The target is the addiction module antitoxin RelB from the Microgenomates group.

Target sequence: MATKILFHREVEKDLKKLPKNIRERFFKRVKSIGQNPLSGIPLKGEFEGSRKVRLGDYRIVYQFSAKKKLALVYRIESRQGVYKK

Starting nanobody, numbered sequentially along the chain: EVQLQASGGGLVQAGGSLRLSCAASGRISSTATMAWFRQAPGKEREFVTAINLNRGSTSYTDSVKGRFTISRDNAKNTVYLEMNSLKPEDTAVYYCATSDFGFPGGLTHTEAYDYWGQGTQVTVSS

Predicted structure:
């Protein structure tokens, strides 16, 4: 059962800065999130209520509601400062 | 199953201030976030601000930062929007809404919200 995926504007901006192969893997991973939204690791602290999944040297951060069948992807972040360009 | 009552709108001169209230009642136990949206004539409803009811964390759209403040009173199940330094472009119907999503910084899409109040008109004259 597919979950609707929405992207925050900042994620759309960040995607344009990524290498093409990473951007392609990102969309494949997001499709997998839509098929299994509970697979992401729950976060604590300021991101409580969110989940993460790994994408190489990055992670994708999203929130999921089963009631709404909706996932909001609002960050793609470097795990080690790989965002050096 | 959540009822939202927005109030406090009115007519005010540019530079003035207003305080909006949004009282929630009904089955509010699953509500994690309350937010304000606004809709100006001829425009789509846009995100203004949101607050997490448990942690108190907030998010604001850029055009209102430093002028608007969202706050909560959990004893009354009410959130407030204090609007200062009002501009004519702040003129809109202001709607409050609730969500079971807990991180306000990502909650700018109307589809993320479950229940909506009827709105309260804010008009700022020059």
């Amino acid at each position: 059962m597919a979950t609707k995926i929405l992207f925050h504007r900042e994620v759309e901006k960040d995607l344009k800065k990524l290498p093409k192969n990473i951007r392609e893997r990102f969309f494949k991973r997001v499709k997998s999130i839509g098929q299994n939204p509970l697979s992401g690791i729950p976060l604590k602290g300021e991101f409580e209520g969110s989940r993460k999944v790994r994408l190489g040297d990055y992670r994708i951060v999203y929130q999921f509601s089963a009631k709404k069948k909706l996932a909001l992807v609002y960050r793609i972040e470097s795990r080690q400062g790989v965002y050096k360009k | 199953e959540v009822q939202l009552q927005a109030s406090g709108g009115g007519l005010v001169q540019a530079g003035g201030s207003l305080r909006l209230s949004c009282a929630a009642s009904g089955r509010i136990s699953s509500t994690a976030t309350m937010a304000w949206f606004r809709q100006a004539p001829g425009k789509e409803r846009e995100f203004v601000t949101a607050i997490n009811l448990n942690r108190g964390s907030t998010s604001y759209t850029d055009s209102v930062k430093g002028r608007f403040t969202i706050s909560r009173d959990n004893a009354k199940n009410t959130v407030y929007l204090e609007m200062n330094s009002l501009k004519p472009e702040d003129t809109a119907v202001y709607y409050c809404a609730t969500s079971d999503f807990g991180f306000p910084g990502g909650l700018t899409h109307t589809e993320a919200y479950d229940y909506w109040g009827q709105g309260t008109q804010v008009t700022v004259s020059s």

Every structure and binding effect here is a model's prediction, and experiments might show something different.

## Trial 1: positions 107 and 111

We begin in the binder's CDR3 loop, with Leu107 to His and Glu111 to Tyr. The starting design, our parent for now, has no reliable pose, so we cannot say what either residue touches. The variant scores below it. Its pose is uncertain too, leaving no contacts to explain why.

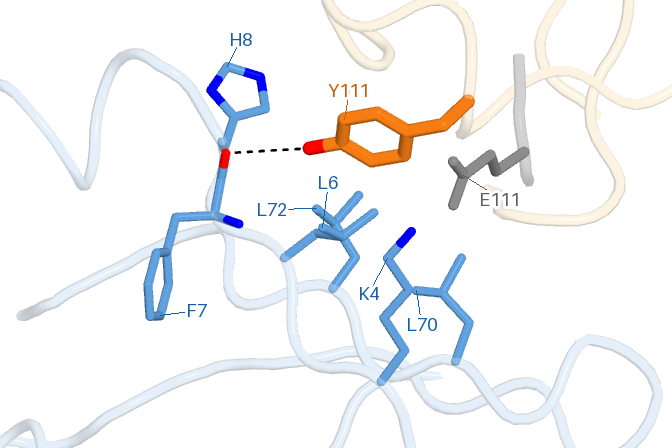
Binder Glu111 to Tyr, with the old side chain gray, the new one orange, and target residues, including Lys4, Leu6 and Leu70, blue. Throughout, dashed lines are the polar contacts of just the one model drawn; the text counts only contacts that most of the models share.

## Trial 2: positions 109 and 111

From the same unplaced parent, we pair Glu111 to Tyr with His109 to Val. Predicted affinity is lower, and again no clear pose emerges. Both variants so far carry Tyr111, but neither tests it alone.

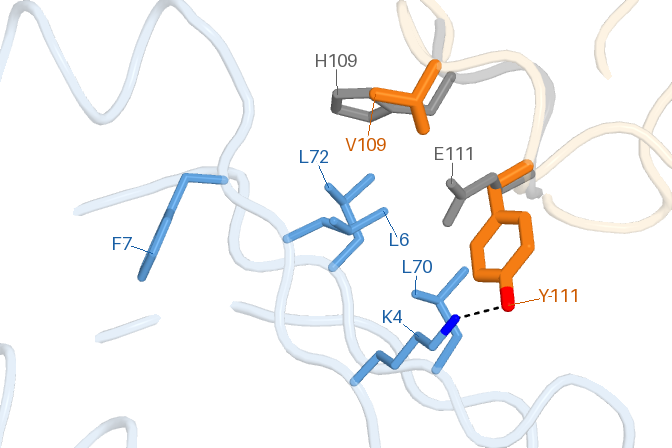
Binder Glu111 to Tyr and His109 to Val, with target Lys4, Leu6 and Leu72.

## Trial 3: positions 102, 106 and 108

Still without contacts to go on, consider Gly102 to Thr, Gly106 to Val and Thr108 to Ser. This design is superior by the score and becomes the parent.

Now we have a pose. Binder Thr102 hydrogen-bonds to the backbone of target Glu48, in a loop, and uses both side chain and backbone to bond with target Gln63, on a strand. The backbone of binder Val106 bonds to target His8, while Ser108 finds no lasting partner. Replacing two glycines may also stiffen CDR3, though we cannot divide the credit among the mutations.

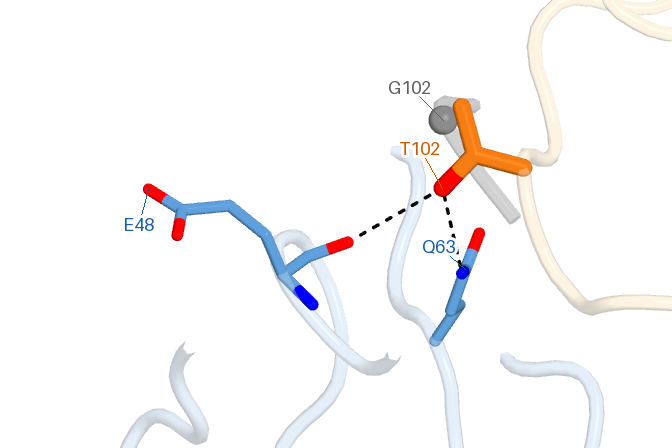
Binder Gly102 to Thr, with target Glu48 and Gln63.

## Trial 4: position 111

In this parent, binder Glu111 forms a salt bridge with target Lys4. With Glu111 to Ser, predicted affinity is lower. Serine only grazes target Lys4, Leu6, Lys68 and Leu70, so it is probably too short to replace the bridge with another useful contact.

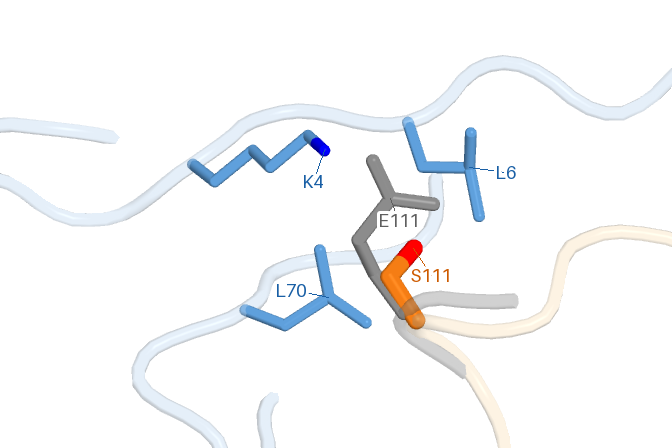
Binder Glu111 to Ser, with target Lys4, Leu6 and Leu70.

## Trial 5: positions 104, 107 and 111

Next come Pro104 to Gly, Leu107 to Phe and Glu111 to Leu. The proline rests on target Tyr74, the leucine on target Leu72, and the glutamate pairs with target Lys4. The variant scores far below the parent and cannot be placed reliably. Trading rigid proline for glycine may loosen the loop, but either other mutation could contribute.

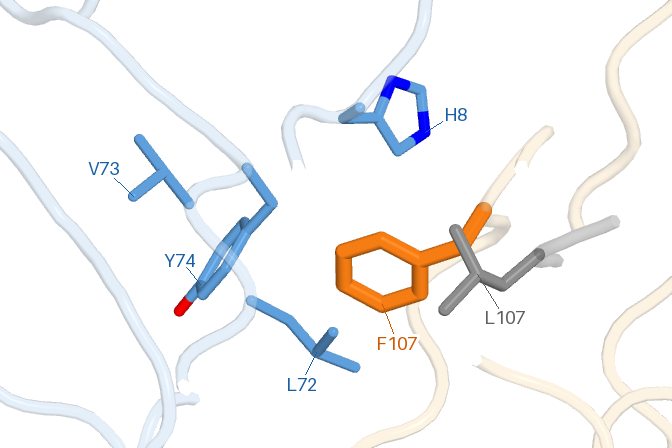
Binder Leu107 to Phe, with target His8, Leu72 and Tyr74.

## Trial 6: positions 102 and 107

Thr102 to Ala changes the residue bonded to target Glu48 and Gln63, and Leu107 to Arg changes one lying against target Leu72. The result is inferior by the score, with no dependable pose. Alanine has no hydroxyl, and arginine brings charge to a hydrophobic contact; either could be responsible.

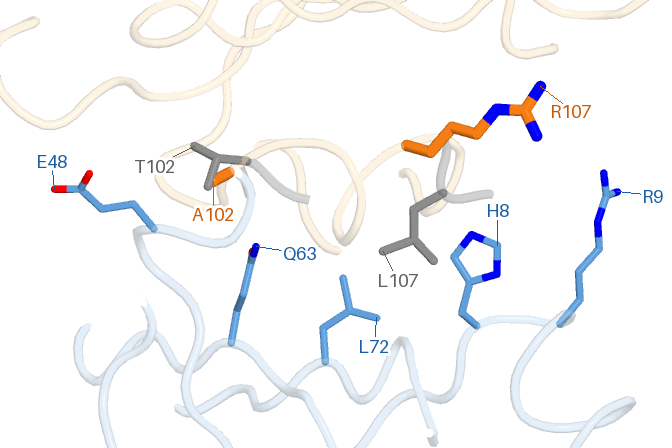
Binder Thr102 to Ala and Leu107 to Arg, with target Glu48, Gln63 and Leu72.

## Trial 7: positions 55, 101 and 109

Here Arg55 to Asp, in CDR2, joins Phe101 to Thr and His109 to Leu. The arginine brushes target Glu46, the phenylalanine covers target Gln63, Ser65, Leu70 and Leu72, and the histidine meets target Leu6. Predicted affinity is much lower, and the pose becomes uncertain. Losing the ring's broad contact with the target's strands is a plausible cause, though not an isolated one.

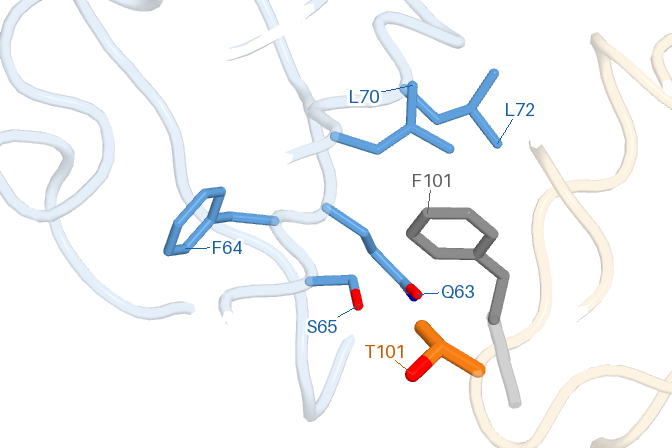
Binder Phe101 to Thr, overlaid on the parent's pose, with target Gln63, Ser65, Leu70 and Leu72.

## Trial 8: positions 107 and 114

Now take Leu107 to Met and Asp114 to Asn, where the old residues contact target Leu72 and Lys68, respectively. The variant scores about level with the parent, which we keep. Methionine reaches target Leu6 and His8 as well as Leu72, while asparagine hardly meets the lysine. A gain and a loss may be cancelling.

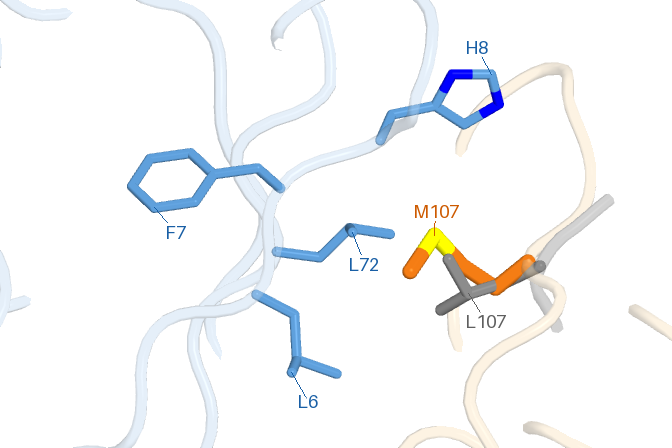
Binder Leu107 to Met, with target Leu6, His8 and Leu72.

## Trial 9: positions 102 and 103

This trial combines Thr102 to Ile with Phe103 to Ile. The threonine bonds to target Glu48 and Gln63, and the phenylalanine lies against target His8, Leu72 and Tyr74. The pair scores below the parent and has no settled pose. As in trial 6, the hydroxyl at 102 is gone, which suggests it matters, although each trial includes a second mutation.

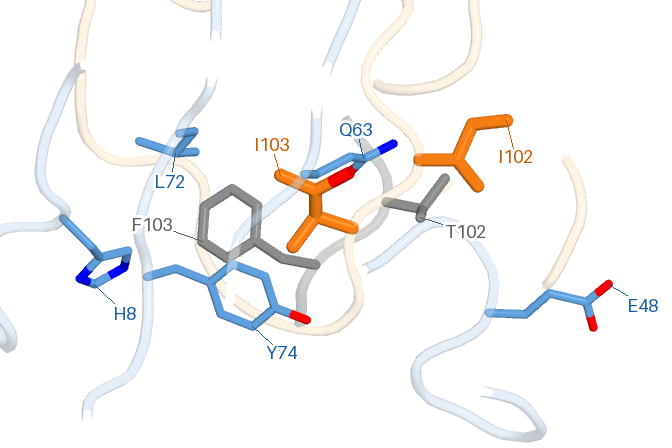
Binder Thr102 to Ile and Phe103 to Ile, with target Glu48, Gln63 and Tyr74.

## Trial 10: positions 106 and 109

What about Val106 to Phe with His109 to Leu? The valine's backbone bonds to target His8, and the histidine leans on target Leu6. Predicted affinity is lower. Without a trustworthy pose, we can only guess that the ring crowds the interface or that leucine substitutes poorly for histidine.

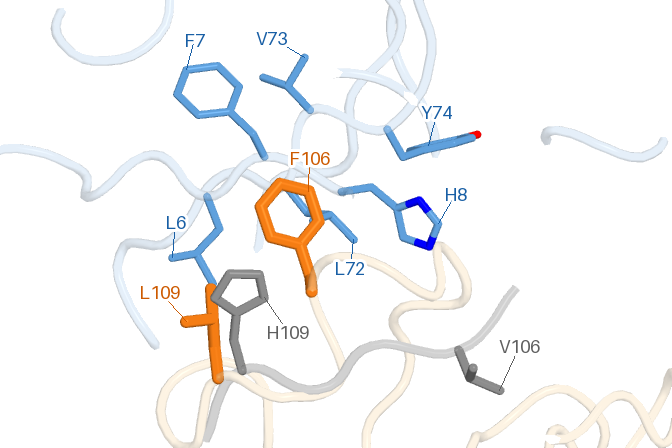
Binder Val106 to Phe and His109 to Leu, overlaid on the parent's pose, with target Leu6, His8 and Tyr74.

## Trial 11: position 113

Tyr113 to Phe takes the hydroxyl from a binder residue with no consistent target contact. Predicted affinity is essentially unchanged, and the parent stays. Phenylalanine also finds no partner, which probably explains the tolerance. Elsewhere, binder Arg55 bonds to the backbone of target Gly45 and settles against target Glu46, without evident benefit.

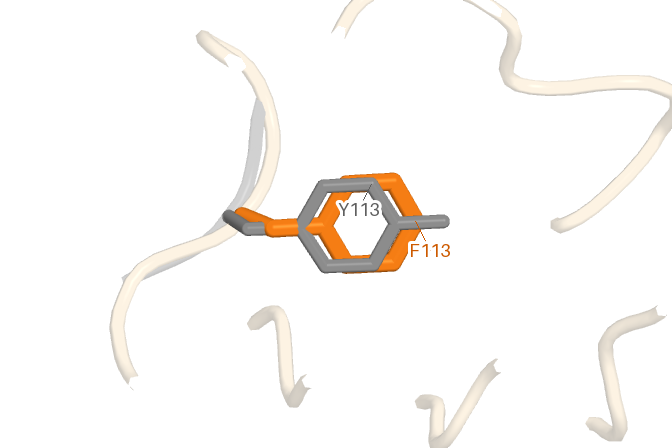
Binder Tyr113 to Phe, with no target residue near enough to draw.

## Trial 12: position 55

Back in CDR2, Arg55 to Trp replaces a side chain that just skims target Glu46. The two designs score about the same, so we retain arginine. Tryptophan does rest more fully on that glutamate, but extra packing here seems to count for little.

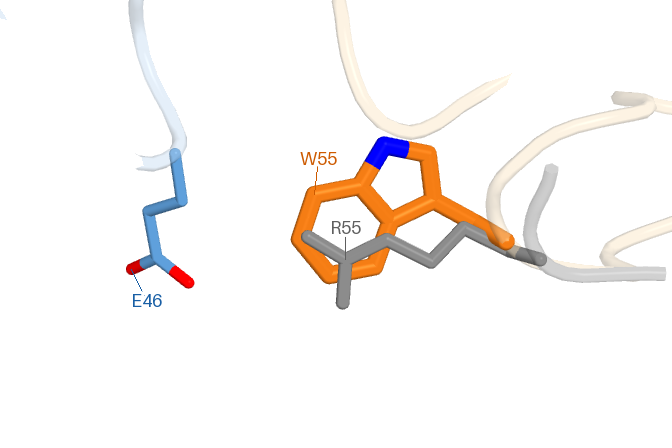
Binder Arg55 to Trp, with target Glu46.

## Trial 13: positions 103 and 108

Phe103 to Ile returns, this time with Ser108 to Thr. The ring contacts target His8, Leu72 and Tyr74, while the serine has no regular partner. The variant scores far above the parent and replaces it.

Binder Ile103 now sits against target Phe47, in a loop, and Thr108 still makes no steady contact. Nearby, binder Asp100 gains a hydrogen bond to target Ser65, and binder Phe101 reaches target Phe64. Binder Val106 trades its hydrogen bond to target His8 for packing, while binder Leu107 largely leaves target Leu72.

Isoleucine may let CDR3 reseat, though Thr108 could help shape it. The contrast with trial 9 suggests that the benefit depends on threonine at 102, at 108, or at both.

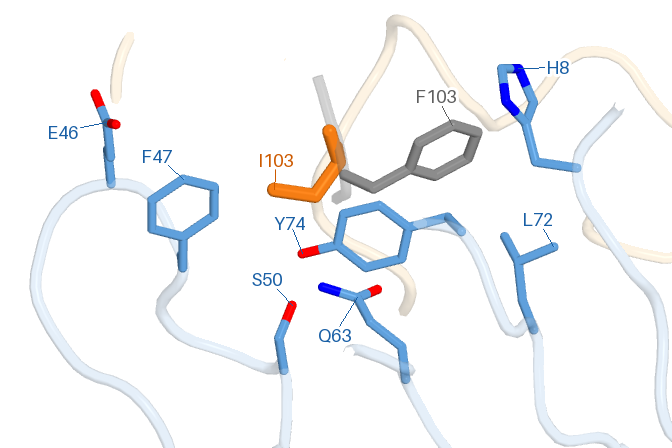
Binder Phe103 to Ile, with target His8, Phe47, Leu72 and Tyr74.

## Trial 14: position 103

Ile103 to Tyr alters only the residue touching target Phe47. Predicted affinity is far lower. Tyrosine lies on target Tyr74, as phenylalanine did, and binder Val106 regains its backbone bond to target His8. Binder Asp100 loses target Ser65, and binder Phe101 loses target Phe64 and Leu72. An aromatic ring here appears to push the loop back toward its earlier arrangement.

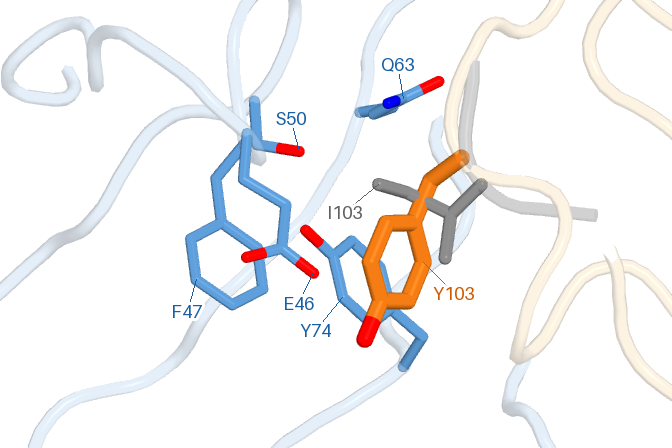
Binder Ile103 to Tyr, with target Phe47, Gln63 and Tyr74.

## Trial 15: position 101

Binder Phe101 now spans target Gln63, Phe64, Ser65, Lys68, Leu70 and Leu72. We try Phe101 to Ile alone. It is greatly inferior by the score, and no convincing pose remains. Hydrophobicity is apparently insufficient; together with trial 7, this suggests the site prefers a broad ring to a smaller, branched side chain.

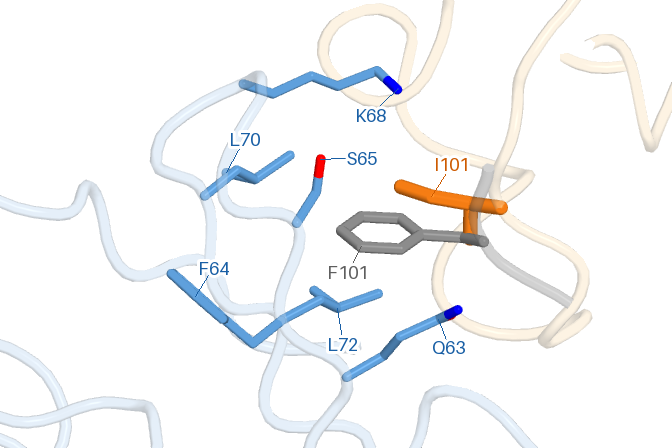
Binder Phe101 to Ile, with target Gln63, Phe64, Leu70 and Leu72.

## Trial 16: positions 107 and 114

Consider Leu107 to Tyr with Asp114 to Trp. The leucine only brushes target Leu72, while the aspartate now forms salt bridges with target Lys67 and Lys68. The variant scores far below the parent.

Both rings find contacts, tyrosine with target Leu72 and tryptophan with target Lys68 and Leu70, and binder Val106 again bonds to target His8. But the bridges from 114 vanish, and target Lys68 also loses its bridge to binder Asp100 and its packing with binder Phe101. Added bulk probably cannot repay the lost charge pairing.

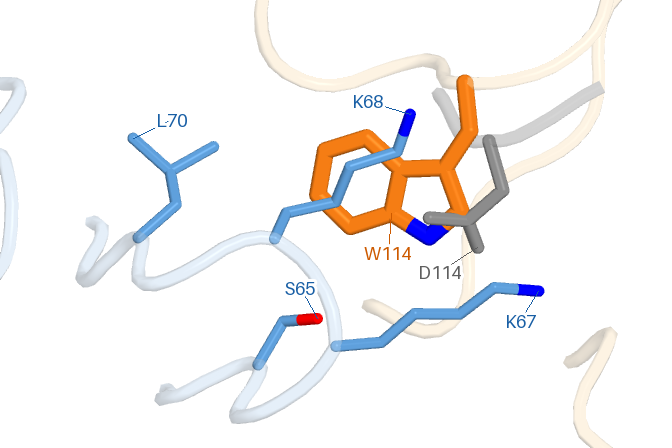
Binder Asp114 to Trp, with target Lys67, Lys68 and Leu70.

## Trial 17: position 111

Glu111 to Met revisits the binder's salt bridge to target Lys4. Predicted affinity is higher, and this becomes the parent. Methionine gives up the bridge and nestles against target Leu6. Recall that serine fared worse than glutamate: this position seems to need enough reach to make a contact, and that contact can be hydrophobic.

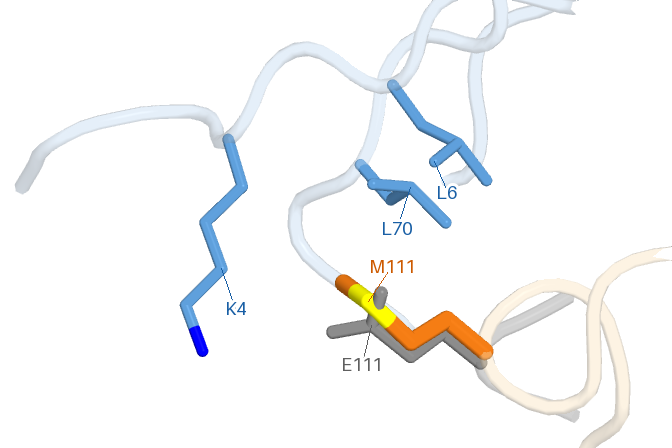
Binder Glu111 to Met, with target Lys4, Leu6 and Leu70.

## Trial 18: position 105

Gly105 to Ser adds a side chain where the binder lightly touches target His8. The variant is inferior by the score, so glycine stays. Serine hydrogen-bonds to that histidine, and binder Tyr115 gains a bond to target Lys67, so the contacts do not explain the decline. Perhaps the loop needs glycine's backbone freedom here.

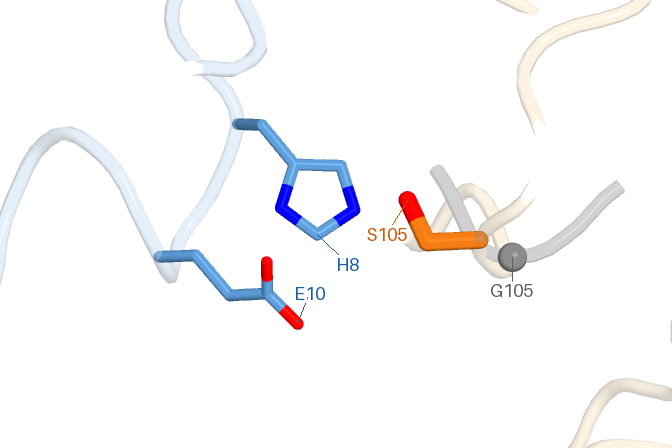
Binder Gly105 to Ser, with target His8 and Glu10.

## What the predictions favor

The best design comes from trial 17. It carries Gly102 to Thr, Phe103 to Ile, Gly106 to Val and Glu111 to Met, with position 108 back at its original threonine. It scores far above the start, although its modelled interface is only moderately confident.

Final sequence: EVQLQASGGGLVQAGGSLRLSCAASGRISSTATMAWFRQAPGKEREFVTAINLNRGSTSYTDSVKGRFTISRDNAKNTVYLEMNSLKPEDTAVYYCATSDFTIPGVLTHTMAYDYWGQGTQVTVSS

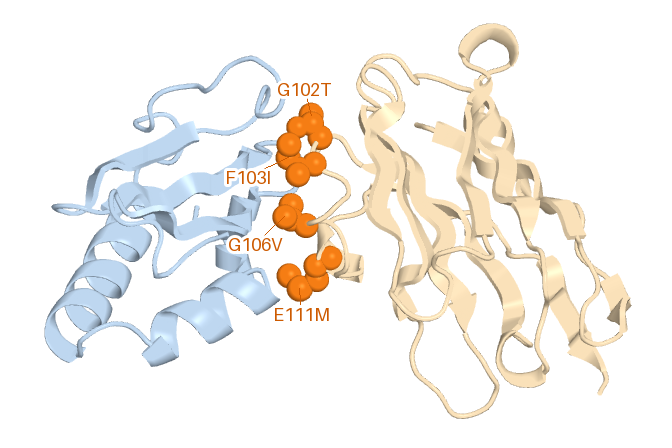
The whole final complex, with the target pale blue, the binder pale orange, and side chains that differ from the start as orange spheres.

So what does this target want? The predictions favor an interface carried by CDR3. At its center are an aromatic Phe101 across the target's strands, a Thr102 whose hydroxyl helps it bond to target Glu48 and Gln63, and an aliphatic Ile103 against target Phe47.

Around these, they favor acidic Asp100 and Asp114 facing the target's Lys67 and Lys68 loop, a compact Val106 against target His8 and Tyr74, and His109 with a long, hydrophobic Met111 on target Leu6. Binder positions 55 and 113 tolerate the single mutations tried.

The predictions argue against a smaller, branched residue at binder position 101, a ring at 103, and serine at 105 or 111. Less directly, they discourage removing the hydroxyl at 102 or trading the charge at 114 for bulk. Above all, they favor keeping the loop's central contacts intact over simply adding more.